The target was a LysR regulatory protein from Shewanella.

Target sequence: MLNESLKKLSELDIFCLIVFKTLYENGHANTTASELQVSAPKVSRCLTQLRITFNDELFYRRLQGLKPTPLAEALYEPICGFYRVVNYIEQVAFDEDKITQIPSLNIAVTQSIMSSLAVAISEYAEQEAMGKVRLHCWDSHTAERIHNGELDFGIGFDTSMTSELECELLGSVDNVHIAARVQHPIWQYMPNITLEQIAQQPFLYLESKGFNDKVDPLEMYCRNARVELKSVDKVASREAWFCHLMTMGSIAFLPAVEAGVCNSIPSLRTESLPKEQVSLLHGDMLSPQYFIVEQEAKNRRYTIGQREILIQIVADLLHTY

Starting minibinder sequence: MSDIYENLYNYFREFFREIRDDPGPTEADLEAFLRRMGINDPKLYRLFRSMFRHYAPRFRRRR

In silico complex, binder last:
Amino acid sequence: MLNESLKKLSELDIFCLIVFKTLYENGHANTTASELQVSAPKVSRCLTQLRITFNDELFYRRLQGLKPTPLAEALYEPICGFYRVVNYIEQVAFDEDKITQIPSLNIAVTQSIMSSLAVAISEYAEQEAMGKVRLHCWDSHTAERIHNGELDFGIGFDTSMTSELECELLGSVDNVHIAARVQHPIWQYMPNITLEQIAQQPFLYLESKGFNDKVDPLEMYCRNARVELKSVDKVASREAWFCHLMTMGSIAFLPAVEAGVCNSIPSLRTESLPKEQVSLLHGDMLSPQYFIVEQEAKNRRYTIGQREILIQIVADLLHTY
Amino acid sequence: MSDIYENLYNYFREFFREIRDDPGPTEADLEAFLRRMGINDPKLYRLFRSMFRHYAPRFRRRR
């Protein structure tokens, strides 16, 4: 038998709880309506129902938008938990393989290793124990999507939103390769190439939040060593990164694990950066640091076995030499 | 949002600067550092511990 308060909650539309969460996060009814693709009157009606149900104003108007009441502040995390469960229900009910007993996983991964991780997953011997894995690019919403249950976990550099999540360092990359087109004049300096020689060429980096989104390691090296860095391009996608290497005469760094993928492109060449140059490049701990970012164990829908498999696959990639 | 999570790398670099000449830094040294910084969150401790366990052997080898 439901008690009276649970009966009141049971009459509330799921959508009204989504409206609450969105209002809390952005503070504006019109923004909430836009994000949820509904009319502003519908948002207003949902807020009215929430106020009736909880017997509280929940939000009050201030100069910069709506501000939560103490009760709304207390309700936010429980309602995030509810939304996470709603997303898990959606993933079960509308999964393409809804007859499988092992959940299909949605994993965010930094583009830095995404291709190599996909290859390693495809080659893993015990596919049934791992289950199906859908990879997503890590972006500025990834931590929020993990928190909301839209993503199961992420592998990346950005720890800025992990206060409500668990975060653990899986490894860093010690071995760096240079990538450029096959006929690039830089190759004349192998095997003893230097960072200073690279700095005299068009330099390209793949922008990755939490690693090089403020400054790339080569930019920092050149600043500290008073070496002129003549030309720098940054791109947000691996596709653009490949295109710039081929059409702009660019030189870029990549983790050694990605060298095989890059070498599969006939117009591109990769070579190891000499270890002493890697030490100069990463001397202030500016190496890429790969974290797993996930829910607390009690809130995870993946099994300990699935987690151990995927962590080991990533760890093996990062141990490459 | 806590600046600790956004500045994790800088806090950890400061810790290693304090122990750079220590032949055998320990997790107790890390715990003492975190207490001095006012960092008591168990999730942050586990994160710093994972970084300590990863990097500590490398610093010992470099001396």

All structures and effects on binding described here were predicted by computation, and none was measured.

The first trial put leucine in place of the binder's Lys43, in helix 3. The starting design had no reliable placement on the target, so the lysine had no identifiable partners. The variant came out behind in the prediction, and the starting design remained the incumbent, the best design so far and the basis for the next swap. The variant could not be placed reliably either, leaving no contacts to explain the result.

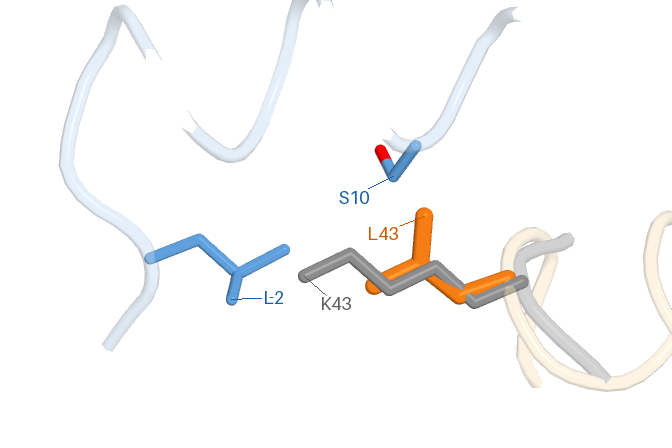
Leucine (orange) in place of Lys43 (gray), with the target's Leu2 and Ser10 in blue and the old binder laid onto the new pose. Only one of the repeated predictions is pictured each time, with dashes for its possible hydrogen bonds; some don't hold up in repeat predictions, and the text doesn't count them.

Trial 2 put glutamine in place of Arg13, in helix 1, where the old residue's partners were likewise unknown. This swap came out ahead in the prediction and was carried forward. The binder now had a defined position on the target, although Gln13 itself made no consistent contact. Removing a long, positively charged side chain may have helped helix 1 settle, but no direct interaction accounted for the gain.

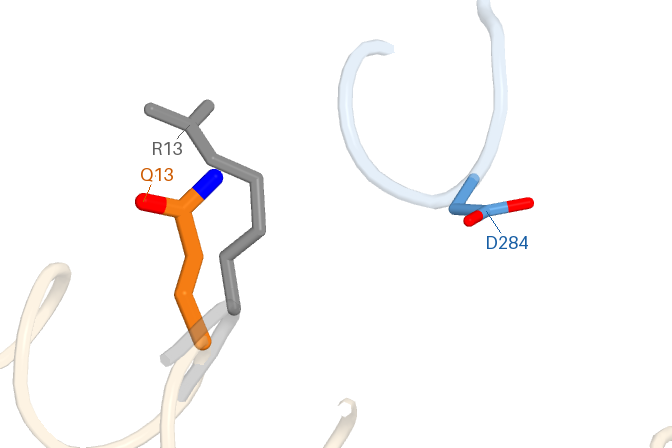
Glutamine in place of Arg13, with the target's Asp284.

In trial 3, arginine was put in place of Tyr55, a helix 3 residue that lay against the target's Leu169, Met285 and Gln289 and formed a hydrogen bond with Gln289. The prediction put the variant far behind the incumbent, and the binder no longer had a dependable pose. A long, charged side chain was probably a poor match for this partly nonpolar patch.

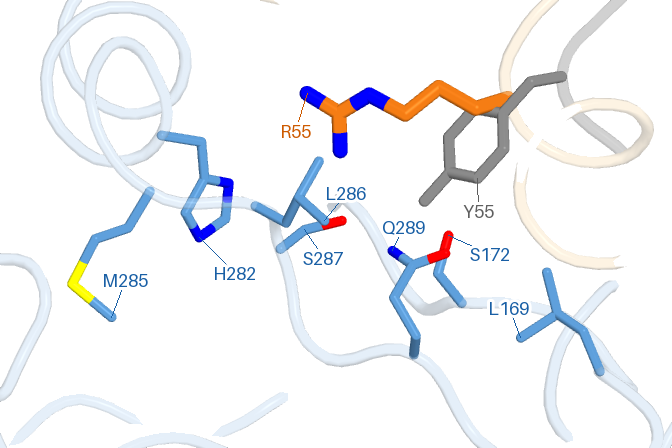
Arginine in place of Tyr55, with target residues including Leu169, Met285, Leu286 and Gln289.

Trial 4 tested tyrosine in place of Phe16, which rested on the target's Met285 from helix 1. The two designs came out about level in the prediction, and the incumbent was retained. Tyr16 lay against the target's Leu286 in a shifted pose. The binder gained contacts with the target's Thr159, Ser160 and Phe211 but gave up others with Met285, Glu164 and Leu165, so gains and losses may have cancelled.

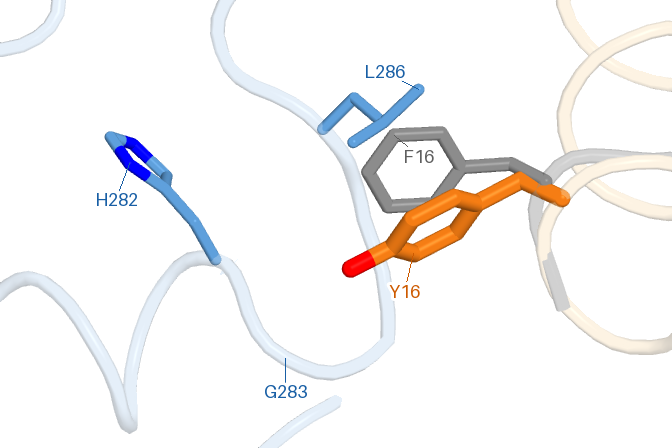
Tyrosine in place of Phe16, with the target's His282, Gly283 and Leu286 and the old binder laid onto the new pose.

The swap in trial 5 was tyrosine in place of Asn7, a helix 1 residue with no persistent partner on the target. It came out behind in the prediction and was dropped. The variant could not be positioned with confidence, and because the asparagine had no steady interaction to lose, the contacts did not explain the setback.

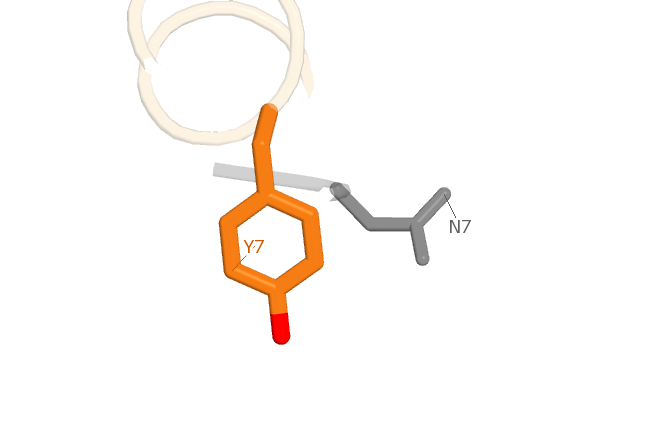
Tyrosine in place of Asn7, with the variant laid onto the earlier pose and no target residue near enough to draw.

Trial 6 put phenylalanine in place of Arg46, which formed a salt bridge from helix 3 to the target's Glu166. In the prediction, this variant fell far behind the incumbent. It had no well-defined pose. Phenylalanine cannot pair with a carboxylate, so the swap probably both removed a useful attraction and left a nonpolar ring facing an acidic group.

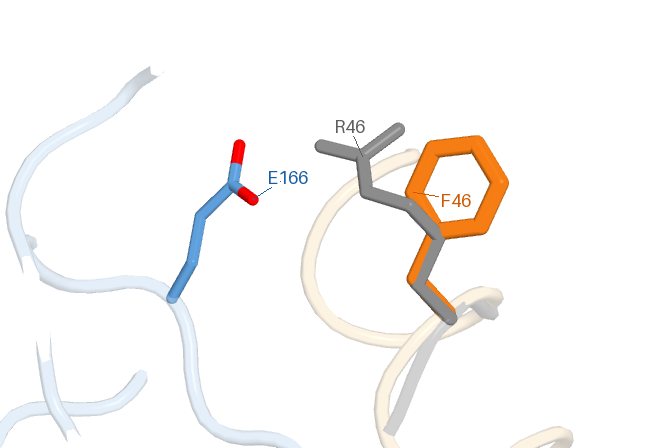
Phenylalanine in place of Arg46, with the target's Glu166 and the variant laid onto the earlier pose.

Trial 7 introduced tryptophan in place of Tyr5, a helix 1 residue that sat against the target's Thr162 and Ser163. The variant came out behind in the prediction and was set aside. Trp5 only grazed the target's Thr159 and Phe291, and the binder's Tyr55 lost its contact with the target's Leu169. The larger ring system may have fitted poorly where tyrosine had lain, disturbing the seating of helix 3 as well.

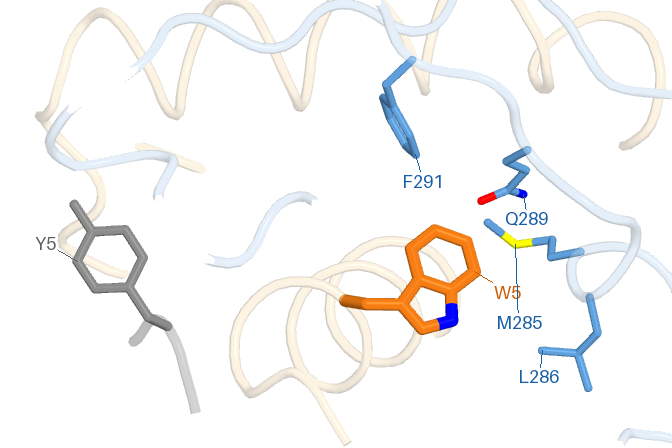
Tryptophan in place of Tyr5, with the target's Met285, Leu286, Gln289 and Phe291 and the old binder laid onto the new pose.

Trial 8 put asparagine in place of Tyr55, which still touched the target's Leu169 and Met285 and was hydrogen-bonded to Gln289. The variant came out ahead in the prediction and became the incumbent. Asn55 kept the bond to the target's Gln289 and lay against Leu286. The pose shifted, bringing the binder's Tyr5 and Glu6 onto the target's Ser160 and its Tyr9 onto the target's Phe211, at the cost of contacts with Met285, Glu164 and Leu165. Taken with the arginine result, this suggested that a small, neutral amide preserved the useful hydrogen bond while letting the binder reseat.

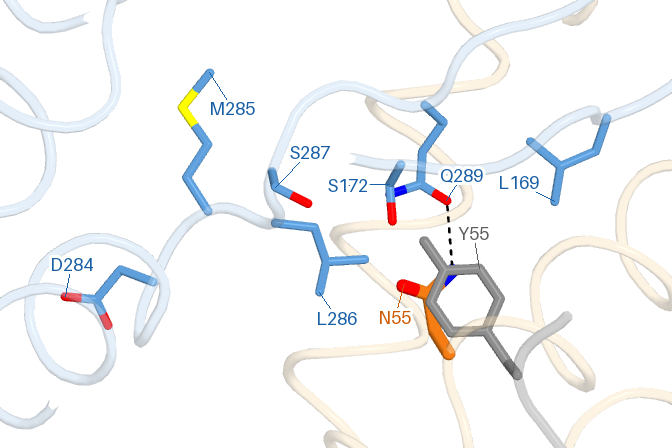
Asparagine in place of Tyr55, with target residues including Leu169, Met285, Leu286 and Gln289.

Trial 9 combined two swaps in helix 1: aspartate in place of Ser2, which had no stable contact, and tyrosine in place of Phe16, which now rested on the target's Gly283 and Leu286. Together they came out ahead in the prediction, and both were kept. Asp2 formed a hydrogen bond with the target's Ser163, while Tyr16 retained the ring contacts and added hydrogen bonds to the target's backbone at His282 and Gly283. The binder's Leu8 met the target's Phe291, and its Lys43 gained a bond to the target's Ser163 backbone, although the losses included that lysine's salt bridge to the target's Glu166. The added hydrogen bonds plausibly helped, but neither swap could be credited separately, since Tyr16 had been tried alone only in an earlier design, where it made little difference.

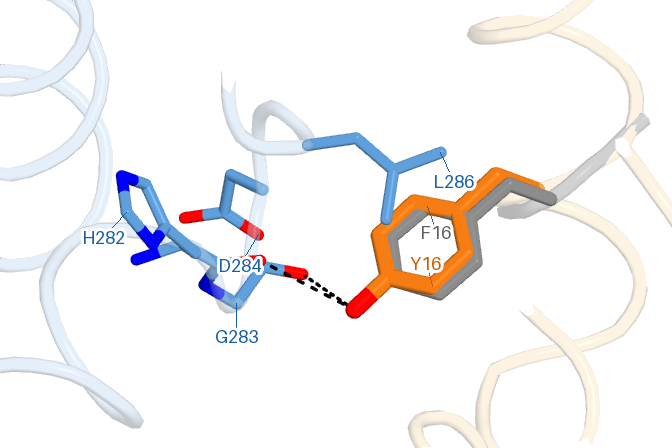
Tyrosine in place of Phe16, with the target's His282, Gly283, Asp284 and Leu286.

In trial 10, asparagine was put in place of Gln13, which by then touched the target's Met285 and Leu286 and was hydrogen-bonded to the Leu286 backbone. The prediction placed this variant ahead, making it the incumbent. Asn13 kept both the backbone bond and the Met285 contact. Nearby, the binder's Tyr16 and Arg17 came against the target's Asp284, and its Tyr9 reached the target's Gly210. Shortening the amide side chain by one methylene group may have let helix 1 sit closer to these loops.

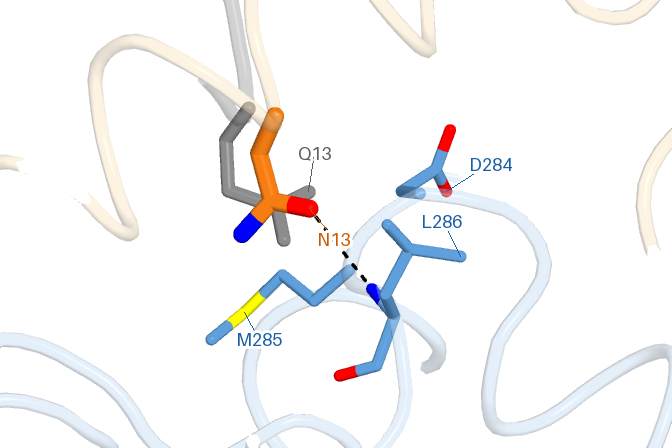
Asparagine in place of Gln13, with the target's Asp284, Met285 and Leu286.

Trial 11 tested phenylalanine in place of Tyr9, which nestled among the target's Gly210, Phe211, Met285, Leu286 and Gln289 and formed a hydrogen bond with the Leu286 backbone. The variant came out roughly even in the prediction and was not adopted. Phe9 lost the hydrogen bond and the Gly210 contact but kept the other neighbours and added the target's Ser287. The binder's Leu8 and Lys43 also shed contacts. The aromatic ring therefore seemed to matter more here than the hydroxyl group.

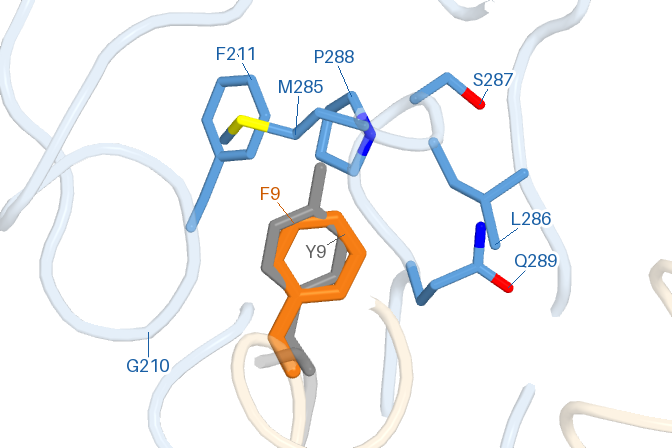
Phenylalanine in place of Tyr9, with target residues including Gly210, Phe211, Met285, Leu286 and Gln289.

Trial 12 put glutamine in place of Arg20, a binder loop residue with a salt bridge to the target's Asp284 and a hydrogen bond to its backbone at Gly283. Neither design came out clearly ahead in the prediction, so arginine stayed. Gln20 merely brushed Asp284. The lost interactions may have been worth little, as often happens when water can compete for charged groups.

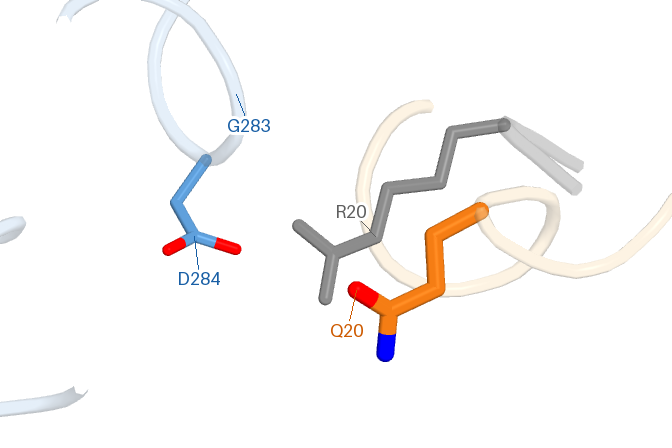
Glutamine in place of Arg20, with the target's Gly283 and Asp284.

Trial 13 made two swaps in helix 3, serine in place of Lys43 and asparagine in place of His54. The lysine was hydrogen-bonded to the target's backbone at Thr162, Ser163 and Leu165, while the histidine lay on the target's Leu169 and Gly171 and bonded to both the backbone and side chain of Ser172. The pair came out far behind in the prediction and was discarded. Ser43 scarcely reached Thr162, and Asn54 kept Leu169 but bonded to the target's Gln289 instead of Ser172. The binder's Leu47 gained contacts, but its Tyr5, Glu6 and Asn7 lost links to the target's Thr159, Ser160 and Lys214, respectively. The shorter side chains probably could not span the original gaps, though the loss could not be assigned to either swap alone.

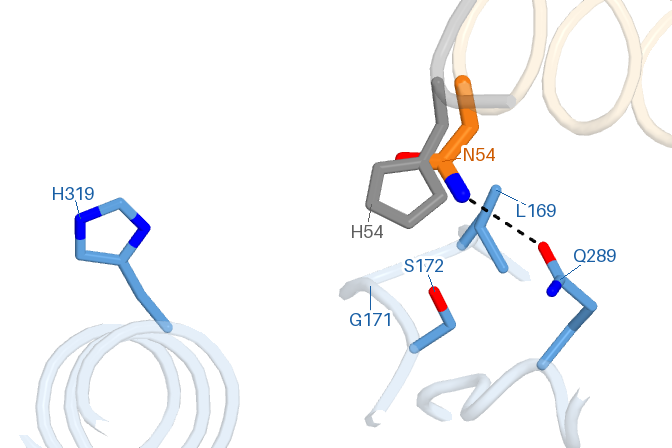
Asparagine in place of His54, with target residues including Leu169, Gly171, Ser172 and Gln289.

The swap in trial 14 was methionine in place of Phe12, whose ring leaned on the target's Leu286 from helix 1. The result was about a tie in the prediction, and the incumbent stood. Met12 made only glancing contact with Leu286, but the binder's Tyr5, Glu6 and Tyr16 picked up the target's Ser160, Lys209 and Met285, respectively. A flexible nonpolar side chain appeared acceptable, perhaps because these adjustments compensated.

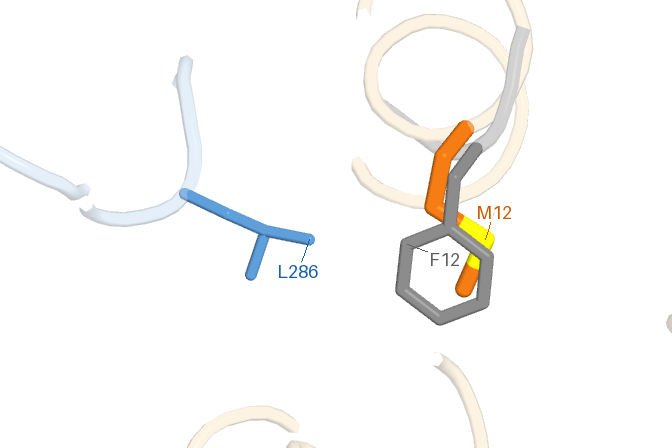
Methionine in place of Phe12, with the target's Leu286.

Trial 15 put histidine in place of Arg61, which only skimmed the target's Asp174 from the end of helix 3. The variant came out essentially level in the prediction and was not carried forward. His61 had no lasting contact with the target, consistent with a position at the margin of the interface.

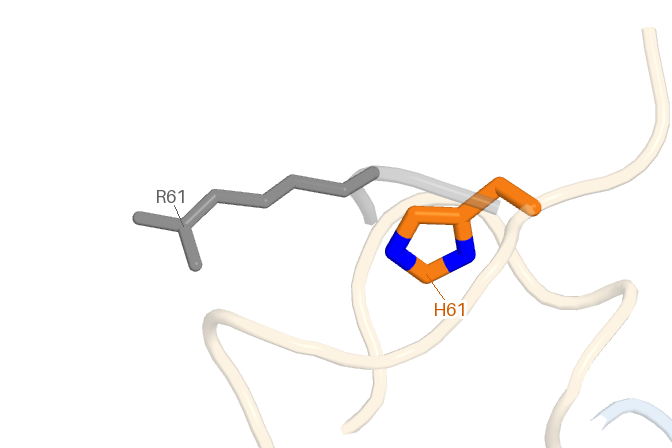
Histidine in place of Arg61, with the old binder laid onto the new pose and no target residue near enough to draw.

Trial 16 put aspartate in place of Phe12, which in the incumbent still leaned on the target's Leu286. The prediction left this variant far behind, with no reliable placement on the target. Given that methionine had been tolerated, the likely cause was the cost of setting a short, charged side chain against a leucine, more than the loss of the ring itself.

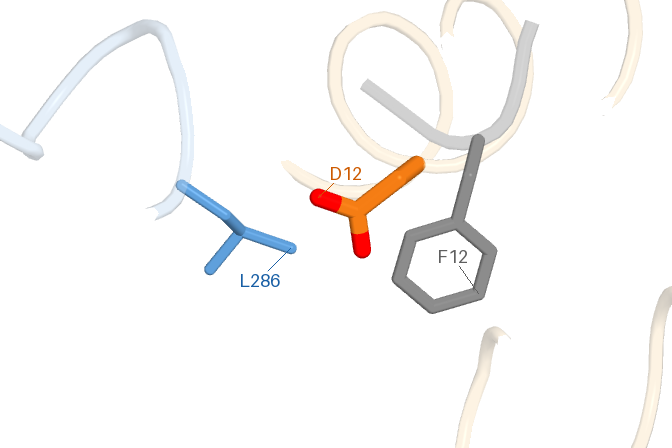
Aspartate in place of Phe12, with the target's Leu286 and the variant laid onto the earlier pose.

The best design overall was the incumbent from trial 10, which carried aspartate in place of Ser2, asparagine in place of Arg13, tyrosine in place of Phe16 and asparagine in place of Tyr55. It came out far ahead of the starting design in the prediction, and its interface was modelled with confidence.

Final minibinder sequence: MDDIYENLYNYFNEFYREIRDDPGPTEADLEAFLRRMGINDPKLYRLFRSMFRHNAPRFRRRR

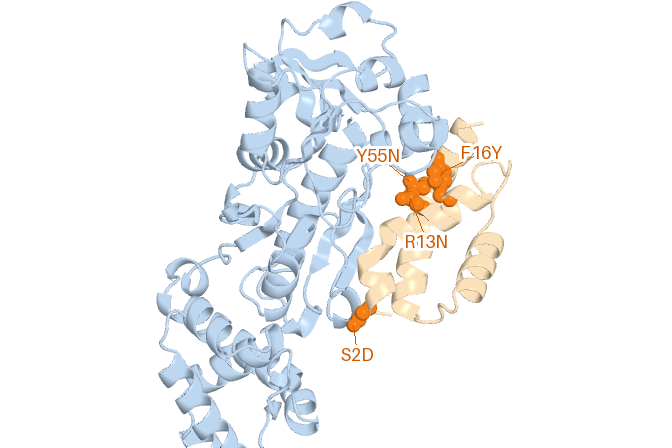
The whole final complex, with the target in pale blue, the binder in pale orange and the side chains that differ from the start as orange spheres.

Overall, the predictions favored a binder that used helices 1 and 3 to engage the target from His282 to Phe291, surrounding Leu286 with nonpolar groups and offering hydrogen bonds to the nearby backbone. On binder helix 1, this meant an aromatic ring at position 9, a nonpolar side chain at 12 and a short amide at 13. Tyrosine was preferred to tryptophan at position 5, and Tyr16 was favored in combination with Asp2. On helix 3, position 55 suited a small, neutral partner for the target's Gln289, while the binder's Leu47 and Met51 covered the target's Phe291 and its Arg58 paired with the target's Asp174, although these three were never varied.

The predictions also favored keeping the binder's Lys43 and His54, tested together, whose side chains could reach the target's backbone around Ser163 and at Ser172. Binder positions 20 and 61 tolerated the polar swaps tried. The changes most strongly disfavored in the binder were arginine at 55, aspartate at 12, phenylalanine in place of Arg46 and the joint shortening of residues 43 and 54, with smaller predicted penalties for tryptophan at 5, tyrosine at 7 and leucine at 43.